# Designing a minibinder against the RusA endonuclease

The site on the crossover junction endodeoxyribonuclease RusA posed a mixed chemical problem. It offered a β-strand with backbone groups available for pairing, but the hydrophobic side chains on and around that strand lay among acidic and basic ones. A binder had to accommodate all of these at close quarters.

Target sequence: MTERIEFVLPYPPTVNTYWRRRGSTYFVSKAGERYRRDVALIVRQQRLKLNLSGRLAIKIIAEPPDKRRRDLDNILKAPLDALTHAGLLIDDEQFDEINIVRGQRVPGGRLGVKIYKIESE

Starting design, a 90-residue minibinder: MYRMSFGGDFTLVVRMRNEESQRRAFRIIRRKLRRVLRELRGRDISYTLRAFDRRVRLDLRFDDDDDPSSSRLARRMNRIFLRVLRRVDR

Backbone model:
């Protein structure tokens, strides 16, 4: 049975900052590319380039950098994009369980992330 | 078939006929949830979304600043997710 993996990520940029619109098409911004790079370094350093397969569960404890609450809309999409890009995930459609919990404010902000496989039997 | 409840939290459970329709329902609810979270960005929200045993379950927990059981929020959540449920059922 695959064990749980647990790691910390930087707090992501907002949706409007991570993706940019060009006509009717969206693409990843410079801020989004920086986030992808930062996440890829963490994935490499912690030996998490695992290309996890099958059905997965994810729990994120979002610890925001300040008291403003306008940054919750990208808590899931940006980290999953970056983790897929980094080689931990194959596809963000793999998740059958998603749990997002708001934690305490932390200087600089961070996401506590836990991922594990869901048994198919 | 579905169940919704609203008190201090919002719960939605939808029972599907098979795994294929469960996955479809999960995608529809997840996509709508993202839009709902943008509308509620001024609030502290925690949530769980699960697909299991031919069910999709959404639990939303709100912060202490508002009482969703007695507010305009409760009516808005019901309208939003009733429309979602009609799409899931088709």
């Amino acid at each position: 049975m695959t064990e749980r993996i647990e790691f910390v990520l930087p707090y992501p940029p907002t949706v409007n900052t991570y993706w940019r619109r060009r006509g009717s098409t969206y693409f990843v911004s410079k801020a989004g590319e920086r986030y992808r790079r930062d996440v890829a370094l963490i994935v490499r350093q912690q030996r998490l380039k695992l290309n996890l397969s099958g059905r997965l569960a994810i729990k994120i404890i979002a610890e925001p950098p300040d008291k403003r609450r306008r940054d919750l809309d990208n808590i899931l999409k940006a980290p999953l994009d970056a983790l897929t890009h980094a080689g931990l995930l194959i596809d963000d459609e793999q998740f059958d369980e998603i749990n997002i919990v708001r934690g305490q404010r932390v200087p600089g902000g961070r996401l506590g992330v836990k991922i594990y496989k869901i048994e198919s039997e | 078939m579905y169940r919704m409840s609203f008190g201090g939290d919002f719960t939605l459970v939808v029972r599907m006929r098979n795994e294929e329709s469960q996955r479809r329902a999960f995608r529809i609810i997840r996509r709508k949830l993202r839009r709902v979270l943008r509308e509620l960005r001024g609030r502290d929200i925690s949530y769980t979304l699960r697909a299991f045993d031919r069910r999709v379950r959404l639990d939303l927990r709100f912060d202490d600043d508002d009482d969703p059981s007695s507010s305009r929020l409760a009516r808005r959540m019901n309208r939003i997710f009733l429309r979602v449920l009609r799409r899931v059922d088709r």

All structures and binding outcomes described here came from computational prediction, and none was measured.

In the starting model, binder strand 3 paired with the target's backbone, with Y47 bonding to I100, L49 to I98 and A51 to D96. Binder helix 1 presented F26, R30, R34 and R38 to the surrounding surface. Each trial edited the baseline, meaning the best design up to that point, and was compared with it. Edits always refer to binder residues.

## Trial 1: A51V

With A51V, the design was expected to be a weaker binder. Valine kept this strand 3 position's backbone hydrogen bond to target D96 and added side-chain contact with it, while binder R23 came near the like-charged target R55. A branched hydrophobic group may fit poorly beside that aspartate, though the contacts did not settle the cause. The starting design remained the baseline.

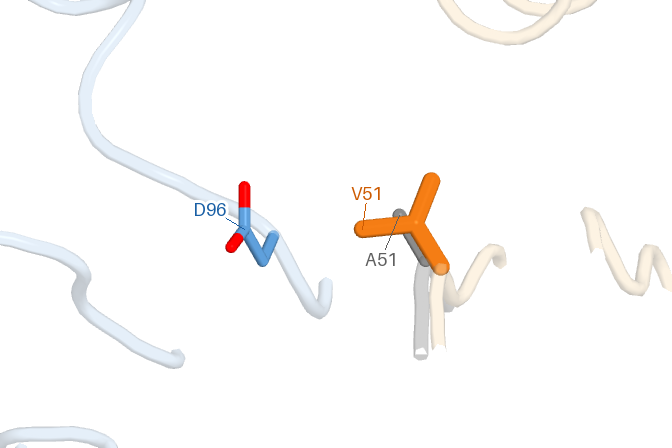
A51V beside target D96, with the old side chain in gray, the new one in orange and target residues in blue. These views use one predicted model apiece and draw its polar contacts as dashes; the text goes by what most predictions agree on, which may be fewer bonds.

## Trial 2: R41Y/L49R/R50K

R41Y/L49R/R50K gave a variant expected to bind far more weakly, and it could not be placed reliably on the target. In the baseline, loop residue R41 had only grazed target R69 and R70. On strand 3, L49 had paired with target I98, and R50 had formed a salt bridge with target E97. Putting a charge near the hydrophobic I98 was a plausible liability, but the edits could not be separated. None was kept.

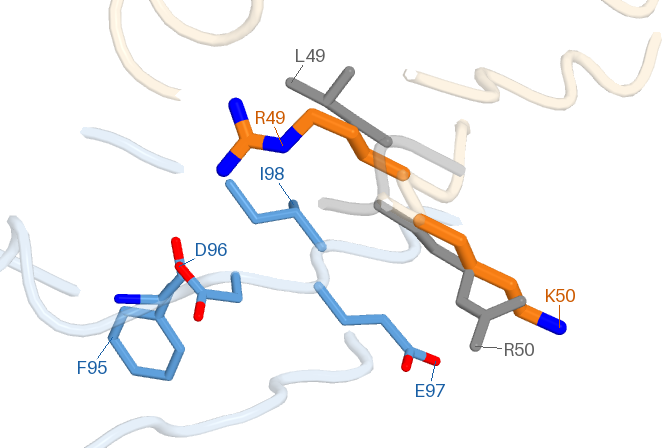
L49R and R50K laid onto the earlier design's pose, with target F95, D96, E97 and I98.

## Trial 3: R38L/R43Q/R50S

Weaker binding was expected for R38L/R43Q/R50S. R38 on helix 1 and R50 on strand 3 had formed salt bridges with target D73 and E97, respectively. Leucine and serine still touched those acids but could not complement their charge. Loop position 43 stayed marginal, and binder Y47 lost contact with target I98. The missing charge pairs may have contributed, and the baseline stood.

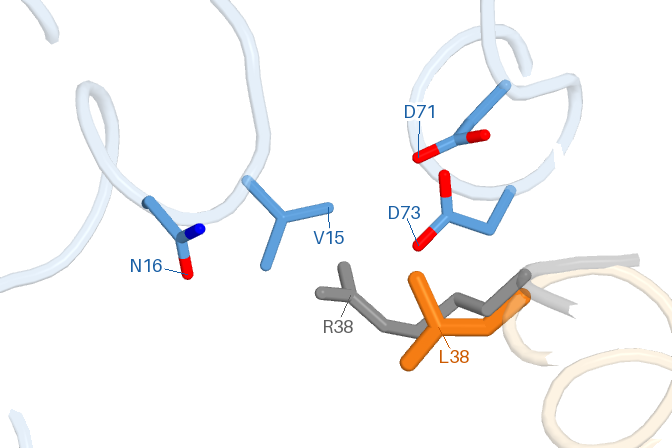
R38L with target V15, N16, D71 and D73.

## Trial 4: R34K/R38S/A51M

The R34K/R38S/A51M variant was expected to be a much weaker binder. On helix 1, K34 reached target D73 but, like the arginine before it, held a positive charge near target K77. S38 gave up the salt bridge to D73. M51 kept its backbone bond and pressed against target D96, as valine had.

Elsewhere, binder R23 gained a salt bridge to D96 while approaching target R55, and binder Y47 lost its hydrogen bond to target N99. With the blame impossible to apportion, the whole set was dropped.

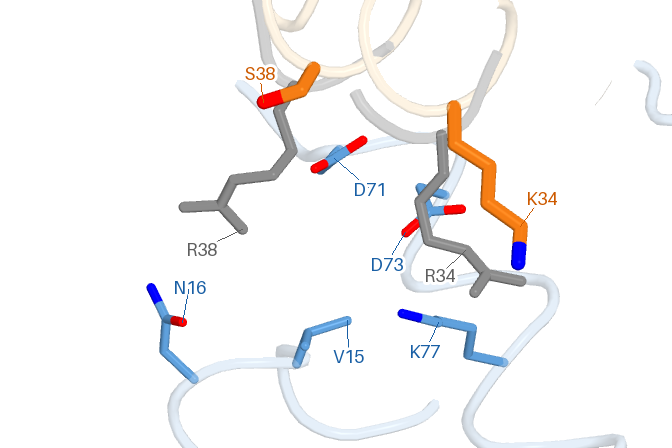
R34K and R38S with target V15, N16, D71, D73 and K77.

## Trial 5: R30F/R41D/T48L

For R30F/R41D/T48L, the expectation was far weaker binding, with no dependable model of the complex. R30 on helix 1 had hydrogen-bonded to the backbone of target D92 and rested against target I98, while T48 on strand 3 had hydrogen-bonded to target N99. Neither phenylalanine nor leucine can make such side-chain bonds, which might explain the loss. The role of the new acid at loop position 41 was unclear. These edits were discarded.

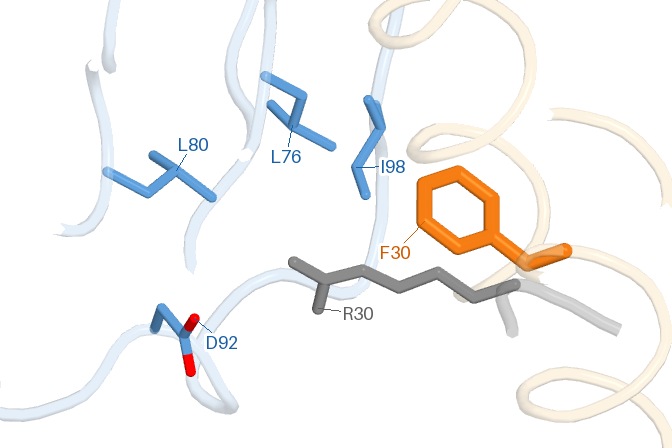
R30F laid onto the earlier design's pose, with target L76, L80, D92 and I98.

## Trial 6: F26R

F26R on its own was expected to weaken binding severely, and the model no longer settled on a credible arrangement. The phenylalanine had projected from helix 1 onto target F95, D96 and I98. Although there were acids nearby for an arginine to reach, the result suggested that this patch needed a hydrophobic face to cover it. F26 stayed.

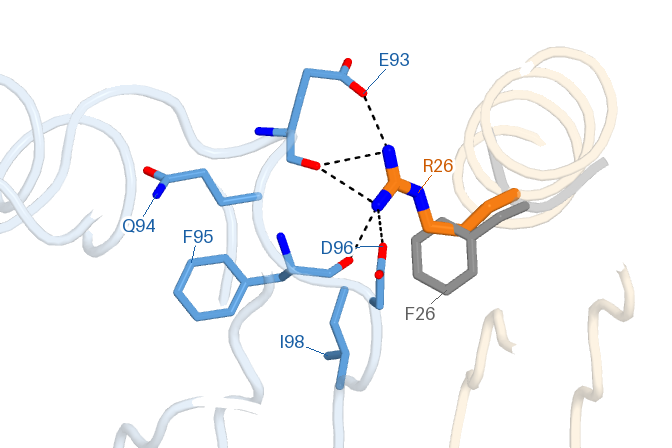
F26R with target E93, Q94, F95, D96 and I98.

## Trial 7: R41A/Y47F/L49F

Combining R41A/Y47F/L49F produced what was expected to be a far weaker binder. A41 remained peripheral, and both phenylalanines preserved the backbone pairing of strand 3, but position 47 no longer touched target I98. Binder D44 and S46 also lost their interactions with target R102.

Helix 1 picked up contacts with target E93, L76 and R70, evidently without compensating. The altered aromatic packing may have shifted the binder and loosened one end of the strand. The baseline was unchanged.

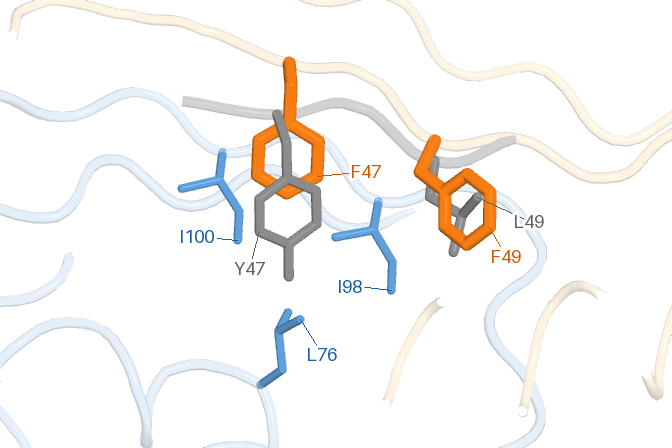
Y47F and L49F with target L76, I98 and I100.

## Trial 8: R34Q

With R34Q, the design was expected to be a stronger binder. The arginine on helix 1 had lain against target K77, putting positive charges close together. Neutral glutamine only brushed target D73 and L76, so the gain probably came from relieving repulsion. R34Q was carried forward in the new baseline.

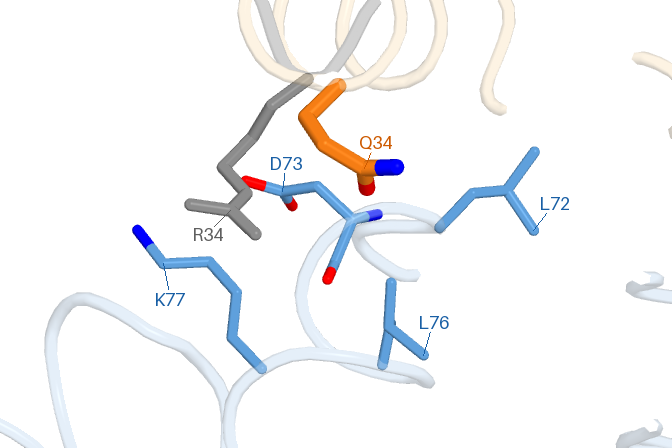
R34Q with target L72, D73, L76 and K77.

## Trial 9: R41G

R41G left the expected binding about the same. The loop arginine had only skimmed target R70 and D71, and glycine was similarly remote from target R69 and R70. This side chain apparently contributed little, and the edit was not adopted at this point.

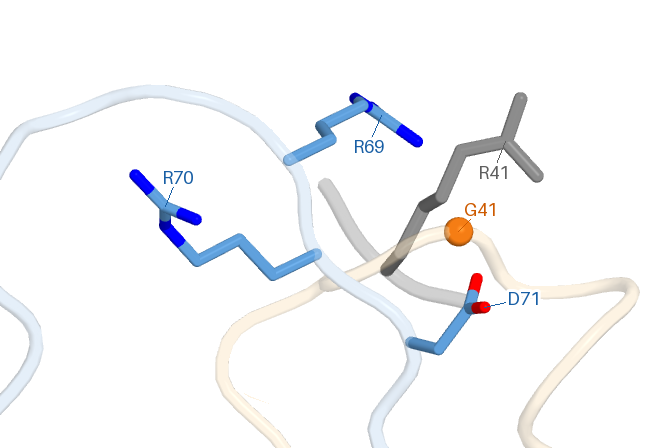
R41G with target R69, R70 and D71.

## Trial 10: R41G/D44V/I45L

Stronger binding was expected from R41G/D44V/I45L. G41 again stayed at the margin. In the same loop, position 44 traded its salt bridge with target R102 for hydrophobic contact with target L72 and a backbone hydrogen bond to R102. On strand 3, I45 had rested against L72, whereas L45 formed a backbone-to-backbone bond with R102.

The strand pairing thus grew longer while L72 kept a nonpolar partner, a plausible source of the gain. R41G alone had made little difference, but the individual shares in this combination were unresolved. All three edits entered the baseline.

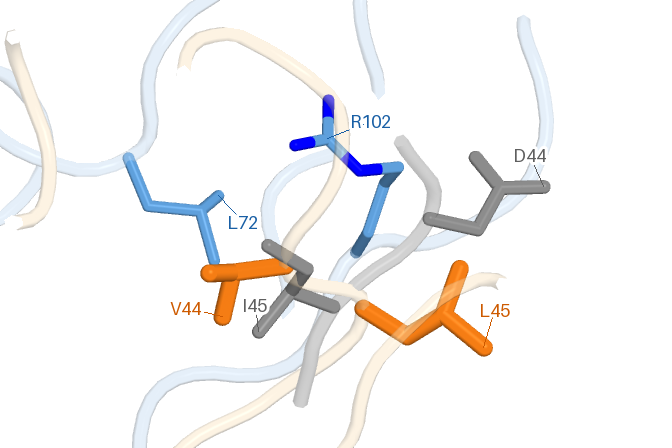
I45L and D44V with target L72 and R102.

## Trial 11: R38H/E39D/L82R

The R38H/E39D/L82R variant was expected to bind about as well as the baseline. By now R38 on helix 1 simply lay against target D73, without its earlier salt bridge. Histidine kept that contact and added a hydrogen bond, to no evident benefit. Position 39 on helix 1 and position 82 on helix 2 had no persistent target contact before or after. The edits were not retained.

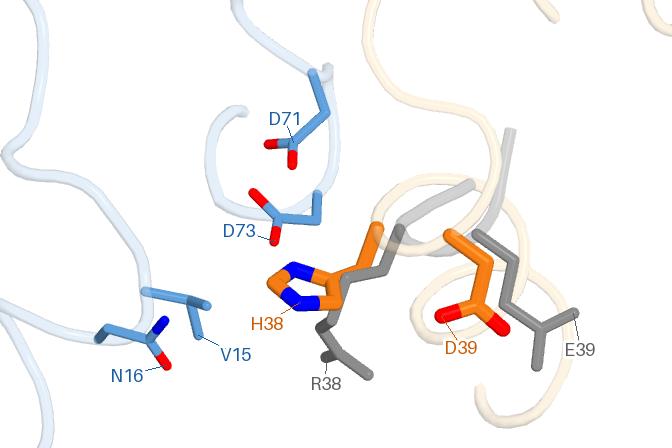
R38H and E39D with target V15, N16, D71 and D73.

## Trial 12: S46G

Expected binding was essentially unchanged by S46G. Removing the serine side chain from strand 3 reduced its contact with target V101 to a glancing one, while binder Q34 settled against target D73. Either the serine mattered little or the changes offset each other. The baseline kept S46.

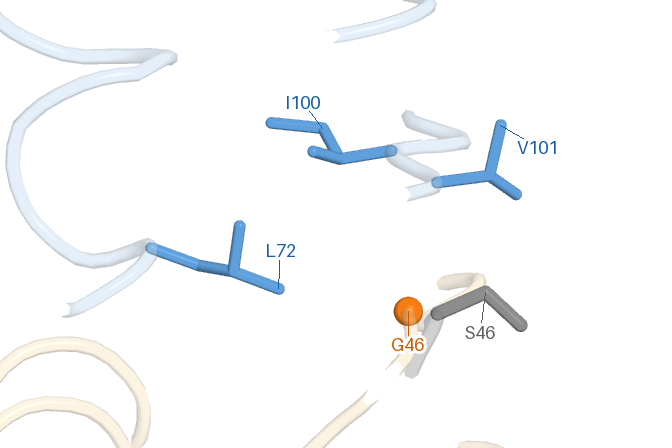
S46G with target L72, I100 and V101.

## Trial 13: D89N

D89N made no appreciable difference to expected binding. Neither residue at this helix 2 position engaged the target consistently, so removing the charge presumably had little to act on. The edit was set aside.

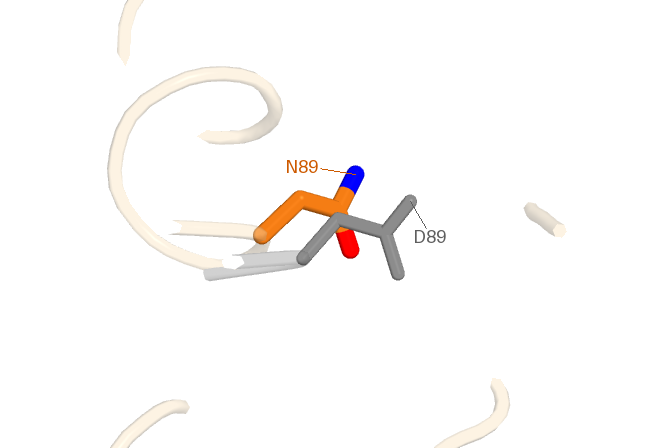
D89N, with no target residue close enough to be drawn.

## Trial 14: L45F/T48V/L49E

L45F/T48V/L49E yielded a design expected to be a much weaker binder. Along strand 3, F45 kept its backbone bond to target R102 and added side-chain contact. V48 touched target N99 but lacked the hydroxyl to hydrogen-bond with it. E49 still paired with target I98, while bringing a charge near that hydrophobic residue.

Binder Y47 also lost its bond to N99, and binder R38 left target D73. The disrupted bonding at N99 and the new charge were both reasonable suspects. The baseline held.

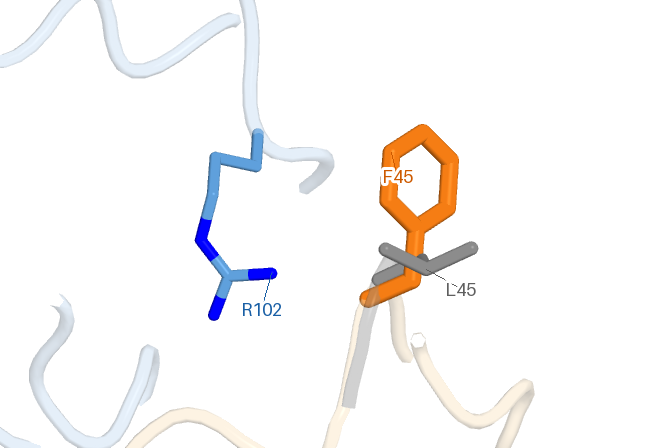
L45F beside target R102.

## Trial 15: V44H

The design carrying V44H was expected to be a weaker binder. Histidine at this loop position lost both the valine's close contact with target L72 and its backbone bond to target R102. A new salt bridge between binder D66 and target R69 did not make up the difference. A compact hydrophobic side chain seemed to suit this spot better, and V44 was retained.

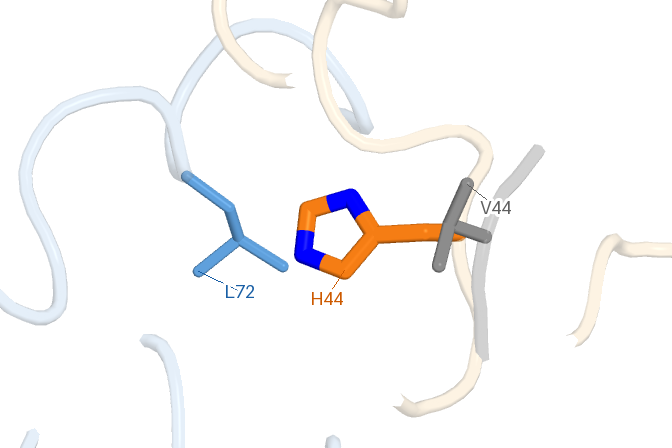
V44H beside target L72.

## Trial 16: L45R

With L45R, expected binding stayed roughly level. Arginine preserved the backbone bond from strand 3 to target R102. That such a different side chain was tolerated suggested that this position now worked mainly through its main chain. The baseline kept leucine.

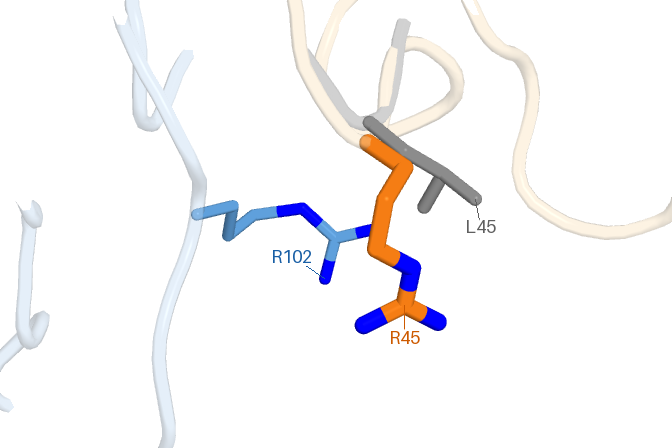
L45R beside target R102.

## Trial 17: Q34L/G41R/G42A

No clear change in binding was expected for Q34L/G41R/G42A. On helix 1, leucine made firmer contact with target D73 than glutamine had, and it left position 34 uncharged. Loop positions 41 and 42 gave up their faint contacts, and binder Y47 lost touch with target I98. The result was consistent with neutrality at 34 mattering more than the particular side chain. These edits were not carried forward.

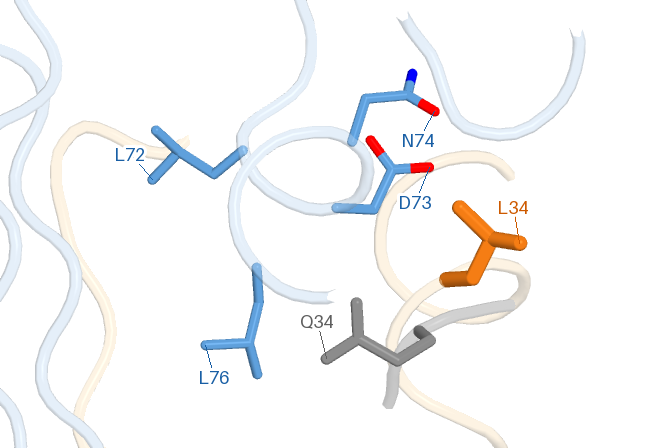
Q34L with target L72, D73, N74 and L76.

## Trial 18: Y47L/L49K/D53K

The Y47L/L49K/D53K variant was expected to be a weaker binder. On strand 3, L47 still paired with target I100 and reached target L72, but it lost the tyrosine's contact with target I98 and the bond to target N99. K49 kept its backbone pairing and gained a salt bridge to target D73, while loop position 53 stayed off the interface.

Binder F26 meanwhile lost contact with target F95 and I98, and binder R30 lost its salt bridge to target D92. The new charge pair seemed a poor exchange for that hydrophobic coverage, and the edits were dropped.

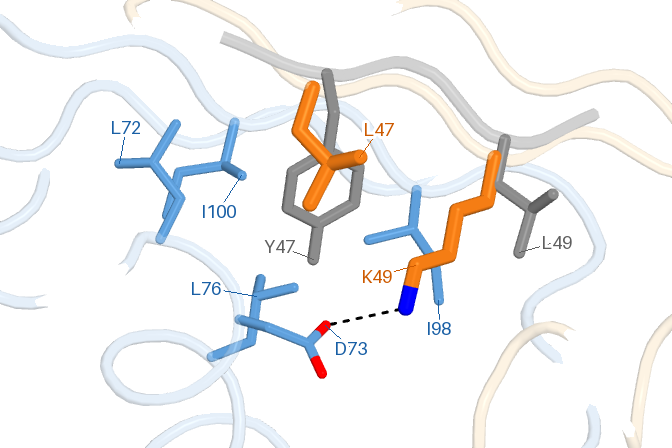
Y47L and L49K with target L72, D73, L76, I98 and I100.

## The resulting design and what the target favors

The best design overall was the one from trial 10, carrying R34Q/R41G/D44V/I45L. It was expected to be a far stronger binder than the starting design, and its interface was predicted with confidence.

Final sequence: MYRMSFGGDFTLVVRMRNEESQRRAFRIIRRKLQRVLRELGGRVLSYTLRAFDRRVRLDLRFDDDDDPSSSRLARRMNRIFLRVLRRVDR

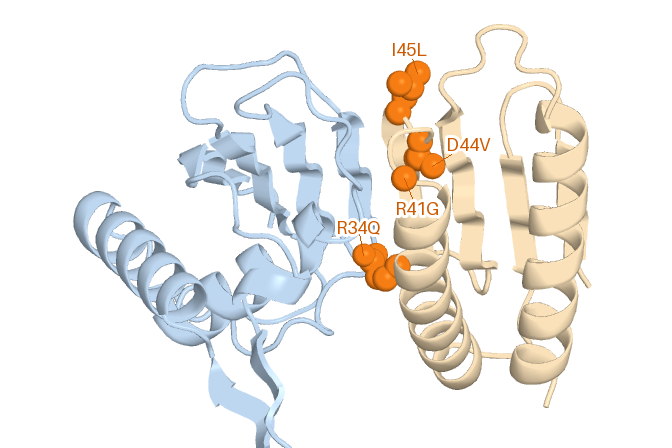
The whole final complex, with the target in pale blue, the binder in pale orange and side chains that differ from the start as orange spheres.

The predictions favored a binder strand paired along the target from D96 to R102, through binder positions 51, 49, 47 and 45. They also favored hydrophobic cover beside it: binder F26 over target F95 and I98, binder Y47 over target I98 and I100, and a compact residue such as binder V44 against target L72. Binder position 34 did best uncharged, and position 51 as a small alanine.

Polar support came from binder R30 at target D92 and binder T48 at target N99. These are worth preserving, as is leucine at binder position 49, although all three were changed only alongside other edits. Binder positions 41, 45, 46 and 89 each tolerated a substitution made alone.

The predictions argued against a positive charge beside target K77, arginine in place of binder F26, added bulk at binder position 51, and new salt bridges gained at the cost of hydrophobic packing or backbone hydrogen bonds.